The starting design was an antibody Fv modelled against a HIT domain-containing protein from Pseudomonadota.

Target: MSPSAWSLHPTLEKDTISIGDLPLSRVLVIKDANYPWLLLVPRRPDAVEIIDLNEIEQAQLTTEINRVARALKEITKPDKLNIAALGNVVPQLHVHIIARRTTDAAWPRPVWGAVPPLAHDPQEVEAFIAALRRKIWLS

Starting design: VH: EVQLVQSGAEVKKPGASVKVSCKASGYNFTDNDMHWVRQAPGQGLEWIGGIAPLTGRTVYRRKFQGRVTMTADTSTSTVYMELSSLRSEDTAVYYCARWDPIQPLDVWGQGTLVTVSS VL: DVQVTQSPSSLSASVGDRVTITCRSSQSLYMLEFGNRLSWYLHKPGKAPQLLIYEGSSRYSGVPDRFSGSGSGTDFTLTISSLQPEDFATYYCMQPYMAPLTFGQGTKVEIK

Backbone model:
């Protein structure tokens, strides 16, 4: 087992469901049924900031953000997307992509801490993940 | 000064409903969600659910779903919790408490004793 | 559901004693973008609960310095460094990490 292999931070792994890999990023669903909420995590060891990626990797990350965001928008038909990188708690580089509606639990505030997270219904989240996989990898 | 003032004690028979009020003052009422917690005699604290006054959006603990309804009246800065089909085990002190993302349940009402007896 | 379990259920101590209460969660309460999602409350009979500690270790406004919180992930501790007569109460931990919000079963602190 390679000691330099990339691995997902334990907190990210705990709080998400992995749904697949793009050439650069792992795509994950956040375990909060209040919002359709995805993460992209570039699979580069020791990446903390977007600027730790080289220009080719940054362009690839942008391409992957766009592909995932378009899929999310088509499936969920939101009023707005929120796309952000934070990282004060978990420094491993990760990008949030969140479908927002004017009726959602946090509107107009950012989602972080607005209400307690809600567990997904297993059948609903499976259907959501299946729809995402089809849009992102099969279209 | 932030205050939550609840309605007075209630005595109910099994099968009835109770509606407890919680009037907020000292902050912008729609800035924070309101949660409800109860304590039955000799028991610990039990979360019931919460409401966003701005939108009316609610979340309920599963065991109360179907029996609890929370509403908010922004004109009076008051939240209501109605619990129906009362049972003796619903005898408890019911508290409202303000939700803040960083300091959850930071301000509490004085409590409302609801007694369910035949 | 996330469960939190307190230890001990009760204790007796004298004024001036150092008291510790532990809270253990069924899963890590370390939340992405937020940190440790655990609060401590004090509850006296006939009174409303009072927030003491939030986010594992931060003291709420007006809470005396003798109260401190520590721990991370699944294991948290409330410490009262020098117990005072007014500290006779039941103490609860609570997790706001995920709905439903859940409280520990409580720790009754009795002053001898």
């Amino acid at each position: 087992m390679s000691p330099s292999a990339w691995s997902l931070h334990p907190t990210l792994e705990k709080d998400t469901i992995s749904i697949g890999d793009l050439p650069l990023s792992r795509v994950l669903v956040i375990k909060d049924a209040n919002y359709p909420w995805l993460l992209l995590v570039p699979r580069r060891p020791d990446a903390v900031e977007i600027i730790d990626l080289n220009e080719i990797e940054q362009a690839q990350l942008t391409t992957e953000i766009n592909r995932v965001a378009r899929a999310l928008k088509e499936i969920t038909k939101p009023d707005k997307l929120n796309i952000a990188a934070l990282g004060n708690v978990v420094p491993q580089l990760h990008v949030h992509i969140i479908a927002r509606r004017t009726t959602d639990a946090a509107w107009p505030r950012p989602v972080w801490g607005a209400v307690p997270p809600l567990a997904h219904d297993p059948q609903e989240v499976e259907a959501f993940i299946a729809a995402l996989r089809r849009k992102i990898w099969l279209s | 000064e932030v205050q939550l003032v609840q309605s007075g004690a209630e005595v109910k028979k099994p099968g009835a409903s109770v509606k407890v009020s919680c009037k907020a003052s000292g902050y912008n009422f729609t800035d924070n969600d309101m949660h409800w917690v109860r304590q039955a005699p000799g028991q610990g604290l039990e979360w019931i659910g919460g409401i966003a006054p701005l939108t009316g959006r609610t979340v309920y603990r599963r065991k109360f779903q179907g029996r609890v309804t929370m509403t908010a009246d922004t004109s009076t800065s008051t939240v209501y919790m109605e619990l129906s089909s009362l049972r003796s085990e619903d005898t408890a002190v019911y508290y409202c408490a303000r939700w803040d993302p960083i300091q959850p349940l930071d301000v509490w009402g004085q409590g409302t004793l609801v007694t369910v007896s035949s | 559901d996330v469960q939190v379990t307190q230890s001990p259920s009760s204790l007796s101590a004298s004024v001036g004693d150092r008291v510790t209460i532990t809270c253990r969660s069924s899963q890590s309460l370390y939340m992405l973008e937020f940190g440790n999602r655990l609060s401590w409350y004090l509850h006296k009979p006939g009174k409303a609960p009072q927030l003491l500690i939030y986010e594992g270790s931060s003291r709420y406004s007006g809470v005396p310095d003798r109260f401190s919180g520590s721990g991370s992930g699944t294991d948290f501790t409330l410490t009262i460094s020098s117990l005072q007569p007014e500290d006779f109460a039941t103490y609860y931990c609570m997790q706001p990490y995920m709905a439903p919000l859940t409280f520990g079963q409580g720790t009754k602190v009795e002053i001898k």

Antibody residues are marked HC (heavy chain) or LC (light chain) and numbered sequentially along each chain. The first LC loop reached from a target helix, around Lys14 and Asp15, to the strand residues His94 and His96. The third loops of both chains met the target loop running from Gly113 to Pro117. All structures and binding effects here are computed estimates, untested by experiment. Each trial was compared with the best design so far, called the reference.

The first trial put glycine in place of HC Arg57, which lay against target Ala105. The mutation was predicted to diminish binding and was dropped. No reliable pose emerged, but glycine would remove the side-chain contact and might loosen the loop.

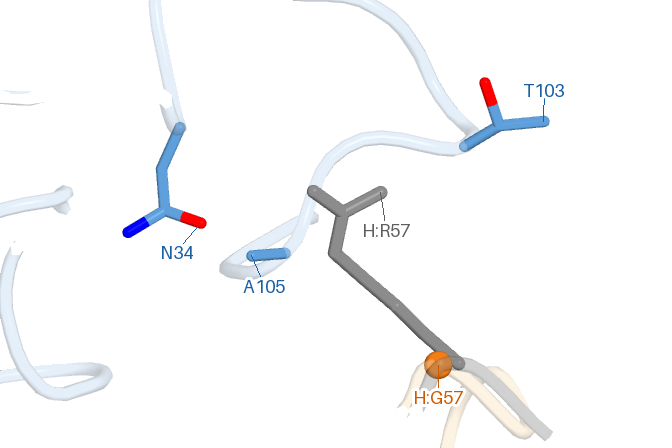
Glycine in place of HC Arg57 near target Thr103 and Ala105, with the old residue gray, the new one orange and the target blue. These views use one predicted model apiece and draw its polar contacts as dashes; a bond that most other predictions lack is treated as absent in the text.

Next came histidine in place of LC Phe34, whose ring touched target Trp112 and Gly113. The modelled interface improved, making this the reference. Histidine kept the Trp112 contact and hydrogen-bonded to the Gly113 backbone. Either that bond or a less bulky side chain may have helped.

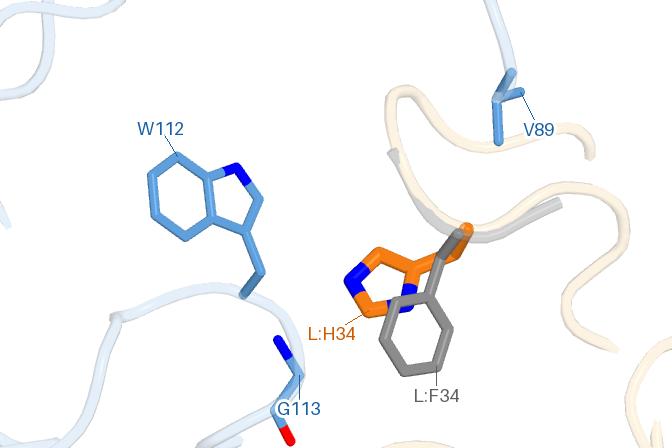
Histidine in place of LC Phe34, beside target Trp112 and Gly113.

Isoleucine was then tried in place of LC Leu32, which nestled against target Leu12, Val90 and His94 while its backbone bonded to Asp15. This was predicted to boost binding and was kept. Isoleucine traded His94 for packing against Thr11 and Asp15, suggesting that branching nearer the backbone fitted the helix better.

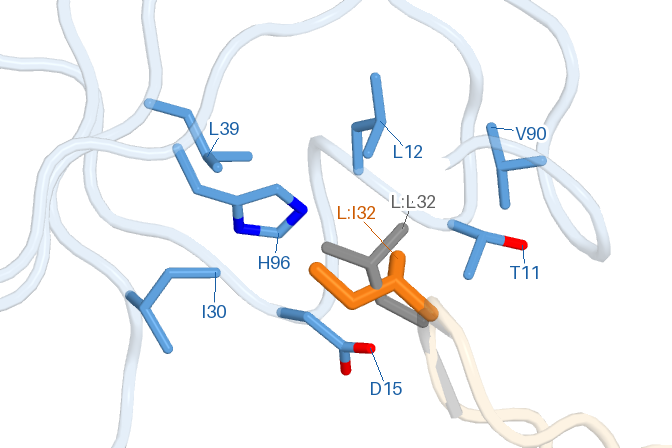
Isoleucine in place of LC Leu32, among target Thr11, Leu12, Asp15 and Val90.

LC Glu33 sat against target Leu86, His96 and Trp112, hydrogen-bonding to His94, His96 and the Gly87 backbone. With leucine in its place, the modelled interface deteriorated sharply, so glutamate stayed. The variant could not be placed with confidence, but a hydrocarbon side chain would probably leave those polar partners unsatisfied.

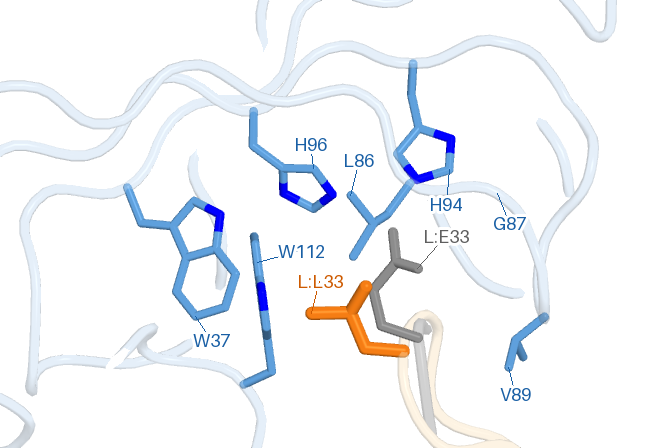
Leucine in place of LC Glu33, with target Gly87, His94, His96 and Trp112.

Another trial put phenylalanine in place of LC Tyr30, which touched target Thr11 and Val89 and bonded through its backbone to Lys14. Predicted binding was essentially unchanged, and the reference stood. All those contacts survived, so the hydroxyl seemed dispensable.

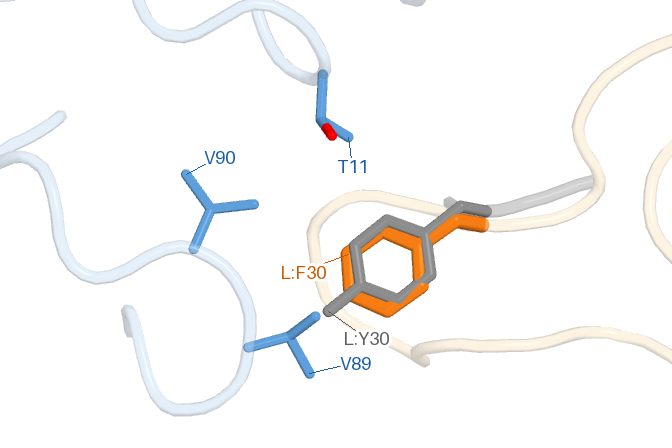
Phenylalanine in place of LC Tyr30, near target Thr11 and Val89.

Phenylalanine also went in place of LC Glu33, the partner of target Gly87, His94 and His96. It was predicted to diminish binding greatly and was discarded. The pose was uncertain, though the result, like leucine's, suggested that nonpolar bulk could not replace the carboxylate's hydrogen bonds.

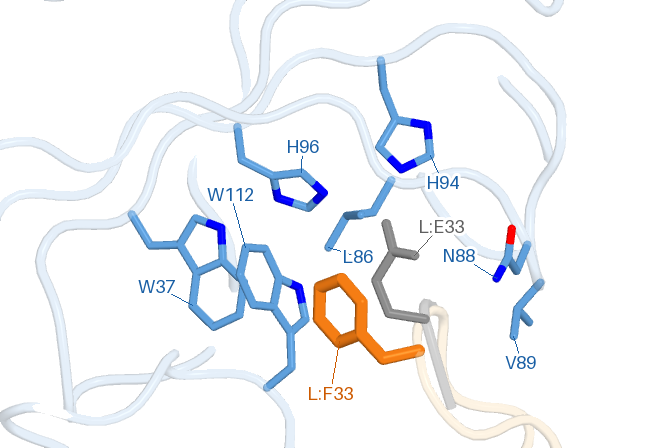
Phenylalanine in place of LC Glu33, with target Leu86, His94, His96 and Trp112.

At the target helix, LC Tyr97 hydrogen-bonded to Lys14 and Asp15. Histidine in its place made the modelled interface deteriorate severely, and tyrosine was retained. There was no dependable pose, but the shorter histidine may have been unable to reach those charged residues.

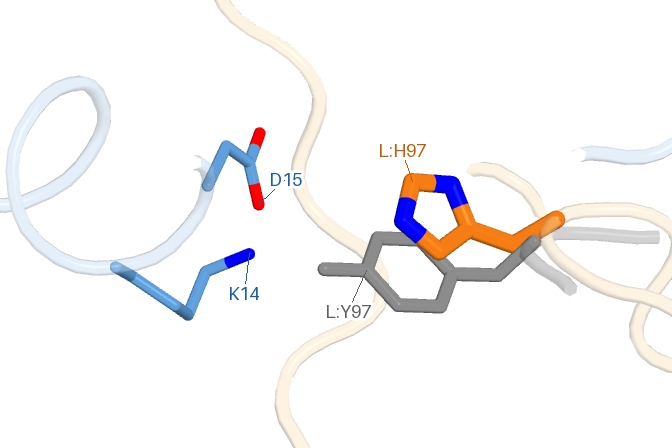
Histidine in place of LC Tyr97, overlaid on the reference pose beside target Lys14 and Asp15.

A paired trial combined methionine in place of HC Arg57, the neighbor of target Ala105, with phenylalanine in place of LC Tyr97, the partner of target Lys14 and Asp15. Together they were predicted to diminish binding steeply, and neither was kept. No trustworthy arrangement resulted. Losing the tyrosine hydroxyl was a plausible cause, but so was losing the arginine.

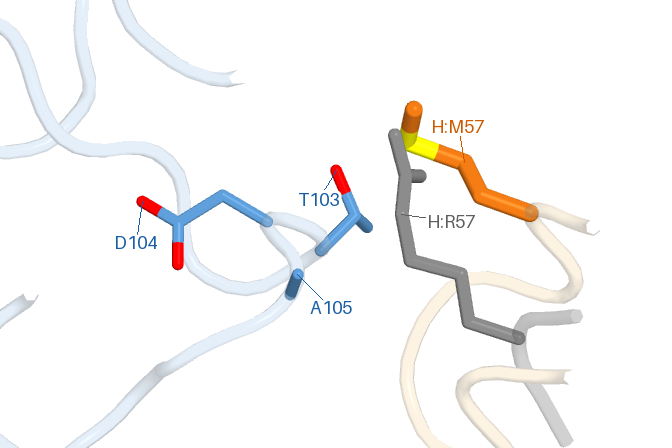
Methionine in place of HC Arg57, near target Thr103, Asp104 and Ala105.

Histidine was next tried in place of LC Tyr30, whose ring rested on target Thr11 and Val89. The modelled interface deteriorated badly, leaving the reference as it was. Histidine gained a hydrogen bond to Thr11 but lost touch with Val89. A polar ring may have been costly to bury in this partly greasy spot.

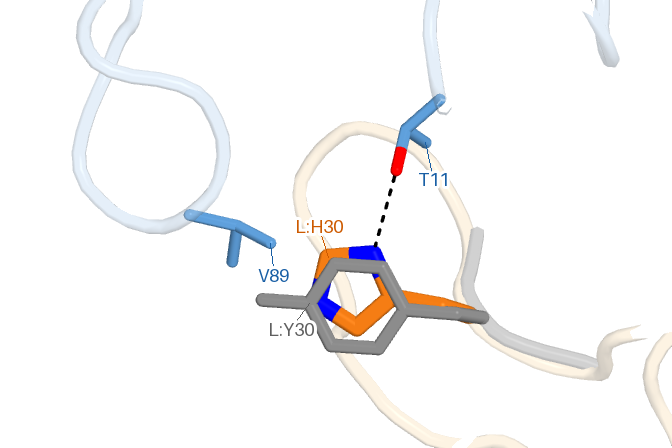
Histidine in place of LC Tyr30, with target Thr11 and Val89.

In the reference, HC Trp99 leaned on target Pro116 and hydrogen-bonded to the backbone of Gly113 and Ala114. Tyrosine in its place was predicted to diminish binding heavily and was set aside. Its contacts could not be established, but the smaller ring probably could not reproduce the indole's combination of packing and bonding.

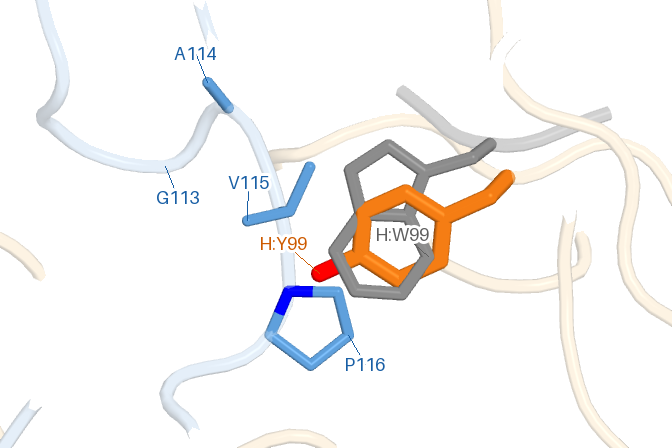
Tyrosine in place of HC Trp99, along target Gly113 to Pro116.

Then came leucine in place of LC His34, which touched target Trp112 and bonded to the Gly113 backbone. The modelled interface improved, and leucine entered the reference. Only the Trp112 contact remained, so the hydrogen bond appeared unnecessary. A medium-sized aliphatic side chain may have fitted against the tryptophan better than either ring.

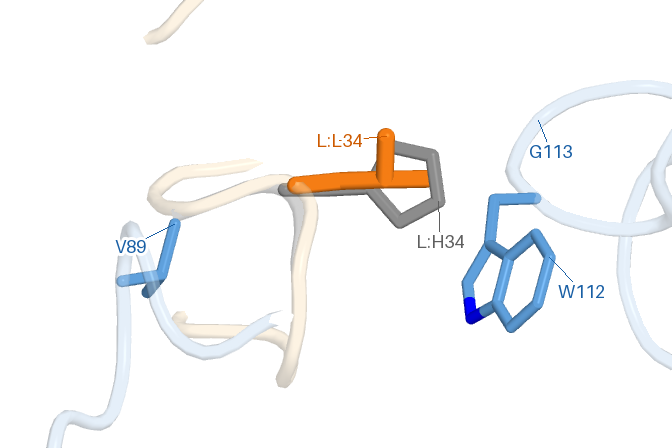
Leucine in place of LC His34, beside target Trp112 and Gly113.

LC Gly35 only grazed target Val89. Glutamate in its place was predicted to diminish binding drastically, so glycine remained. The new side chain pressed against Val89, perhaps forcing a charge onto a nonpolar surface or straining a loop shape that relied on glycine.

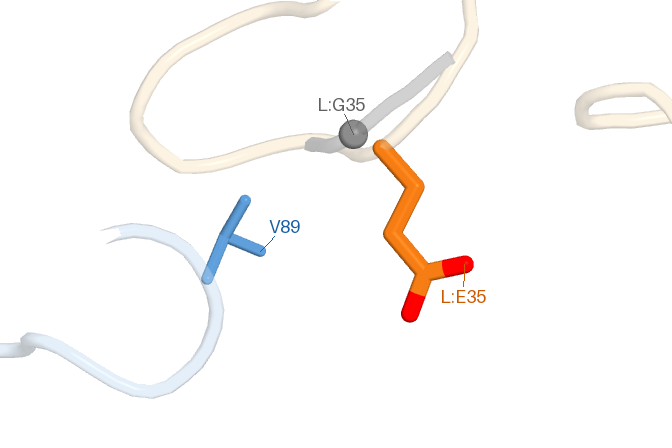
Glutamate in place of LC Gly35, next to target Val89.

Another pairing put serine in place of HC Asp33, which formed a salt bridge with target Arg109, and valine in place of LC Leu101, which touched target Pro116. The combination was predicted to boost binding, and both mutations were carried forward.

Valine kept the Pro116 contact. The salt bridge disappeared, and serine bonded to the target Ala114 backbone, while HC Trp99 lost its bond there. HC Ala52, Leu54 and Thr55 gained contacts with target Ala105, Trp107 and Thr103, respectively. Smaller side chains may have let the second HC loop settle closer, though neither mutation could be credited alone.

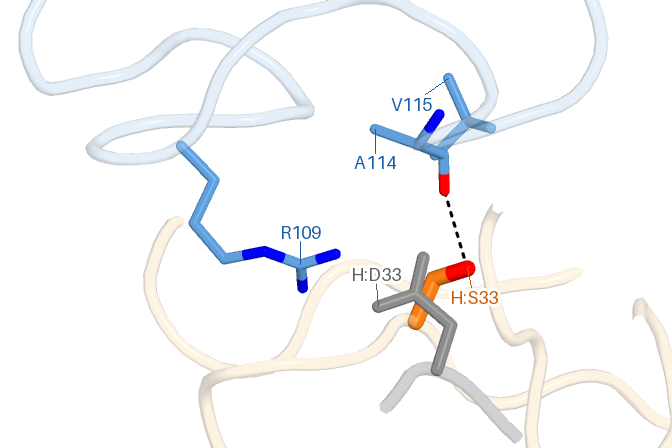
Serine in place of HC Asp33, with target Arg109, Ala114 and Val115.

With valine in place of LC Leu34, which lay against target Trp112, the modelled interface deteriorated, and leucine stayed. Valine still reached Trp112, and LC Ile32 picked up target Ile30. However, HC Ser33 lost its bond to target Ala114, and HC Ala52 left target Ala105. The shorter side chain may have shifted how the whole antibody sat.

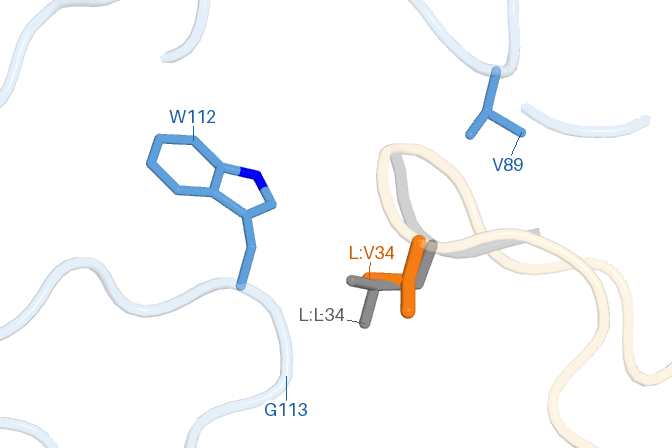
Valine in place of LC Leu34, near target Val89, Trp112 and Gly113.

Valine was also tried in place of LC Tyr30, the ring against target Thr11 and Val89. Predicted binding held about level, and tyrosine was kept. Only the backbone bond to target Lys14 persisted. The ring's packing therefore seemed to matter little, pointing to polarity as histidine's likelier problem here.

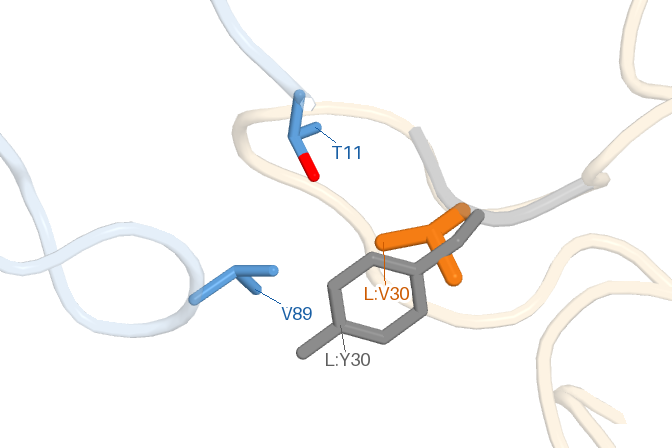
Valine in place of LC Tyr30, beside target Thr11 and Val89.

The best design overall carried HC Ser33 with LC Ile32, Leu34 and Val101. Its interface was modelled with confidence, and it was predicted to bind far better than the start.

Final design: VH: EVQLVQSGAEVKKPGASVKVSCKASGYNFTDNSMHWVRQAPGQGLEWIGGIAPLTGRTVYRRKFQGRVTMTADTSTSTVYMELSSLRSEDTAVYYCARWDPIQPLDVWGQGTLVTVSS VL: DVQVTQSPSSLSASVGDRVTITCRSSQSLYMIELGNRLSWYLHKPGKAPQLLIYEGSSRYSGVPDRFSGSGSGTDFTLTISSLQPEDFATYYCMQPYMAPVTFGQGTKVEIK

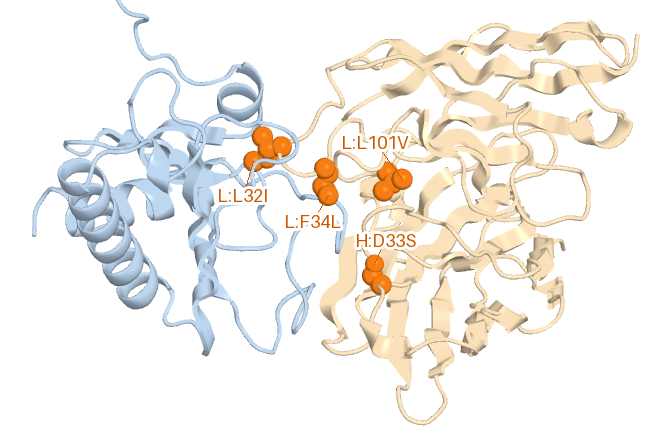
The final complex, with the target pale blue, the antibody pale orange and side chains that differ from the start as orange spheres.

Against this target, the predictions favored well-placed hydrogen-bonding anchors: a carboxylate at LC 33 for target His94 and His96, tyrosine at LC 97 for target Lys14 and Asp15, and tryptophan at HC 99 along target Gly113 to Pro116. Around them, they preferred aliphatic side chains of the right shape, with isoleucine at LC 32 against the helix and leucine at LC 34 against target Trp112. They also favored keeping HC Arg57 and pairing HC Ser33 with LC Val101. LC 30 accepted tyrosine, phenylalanine or valine. The changes to avoid, by these predictions, were replacing the anchors, shortening LC 34 to valine, and putting histidine at LC 30 or glutamate at LC 35, beside the target's nonpolar Val89.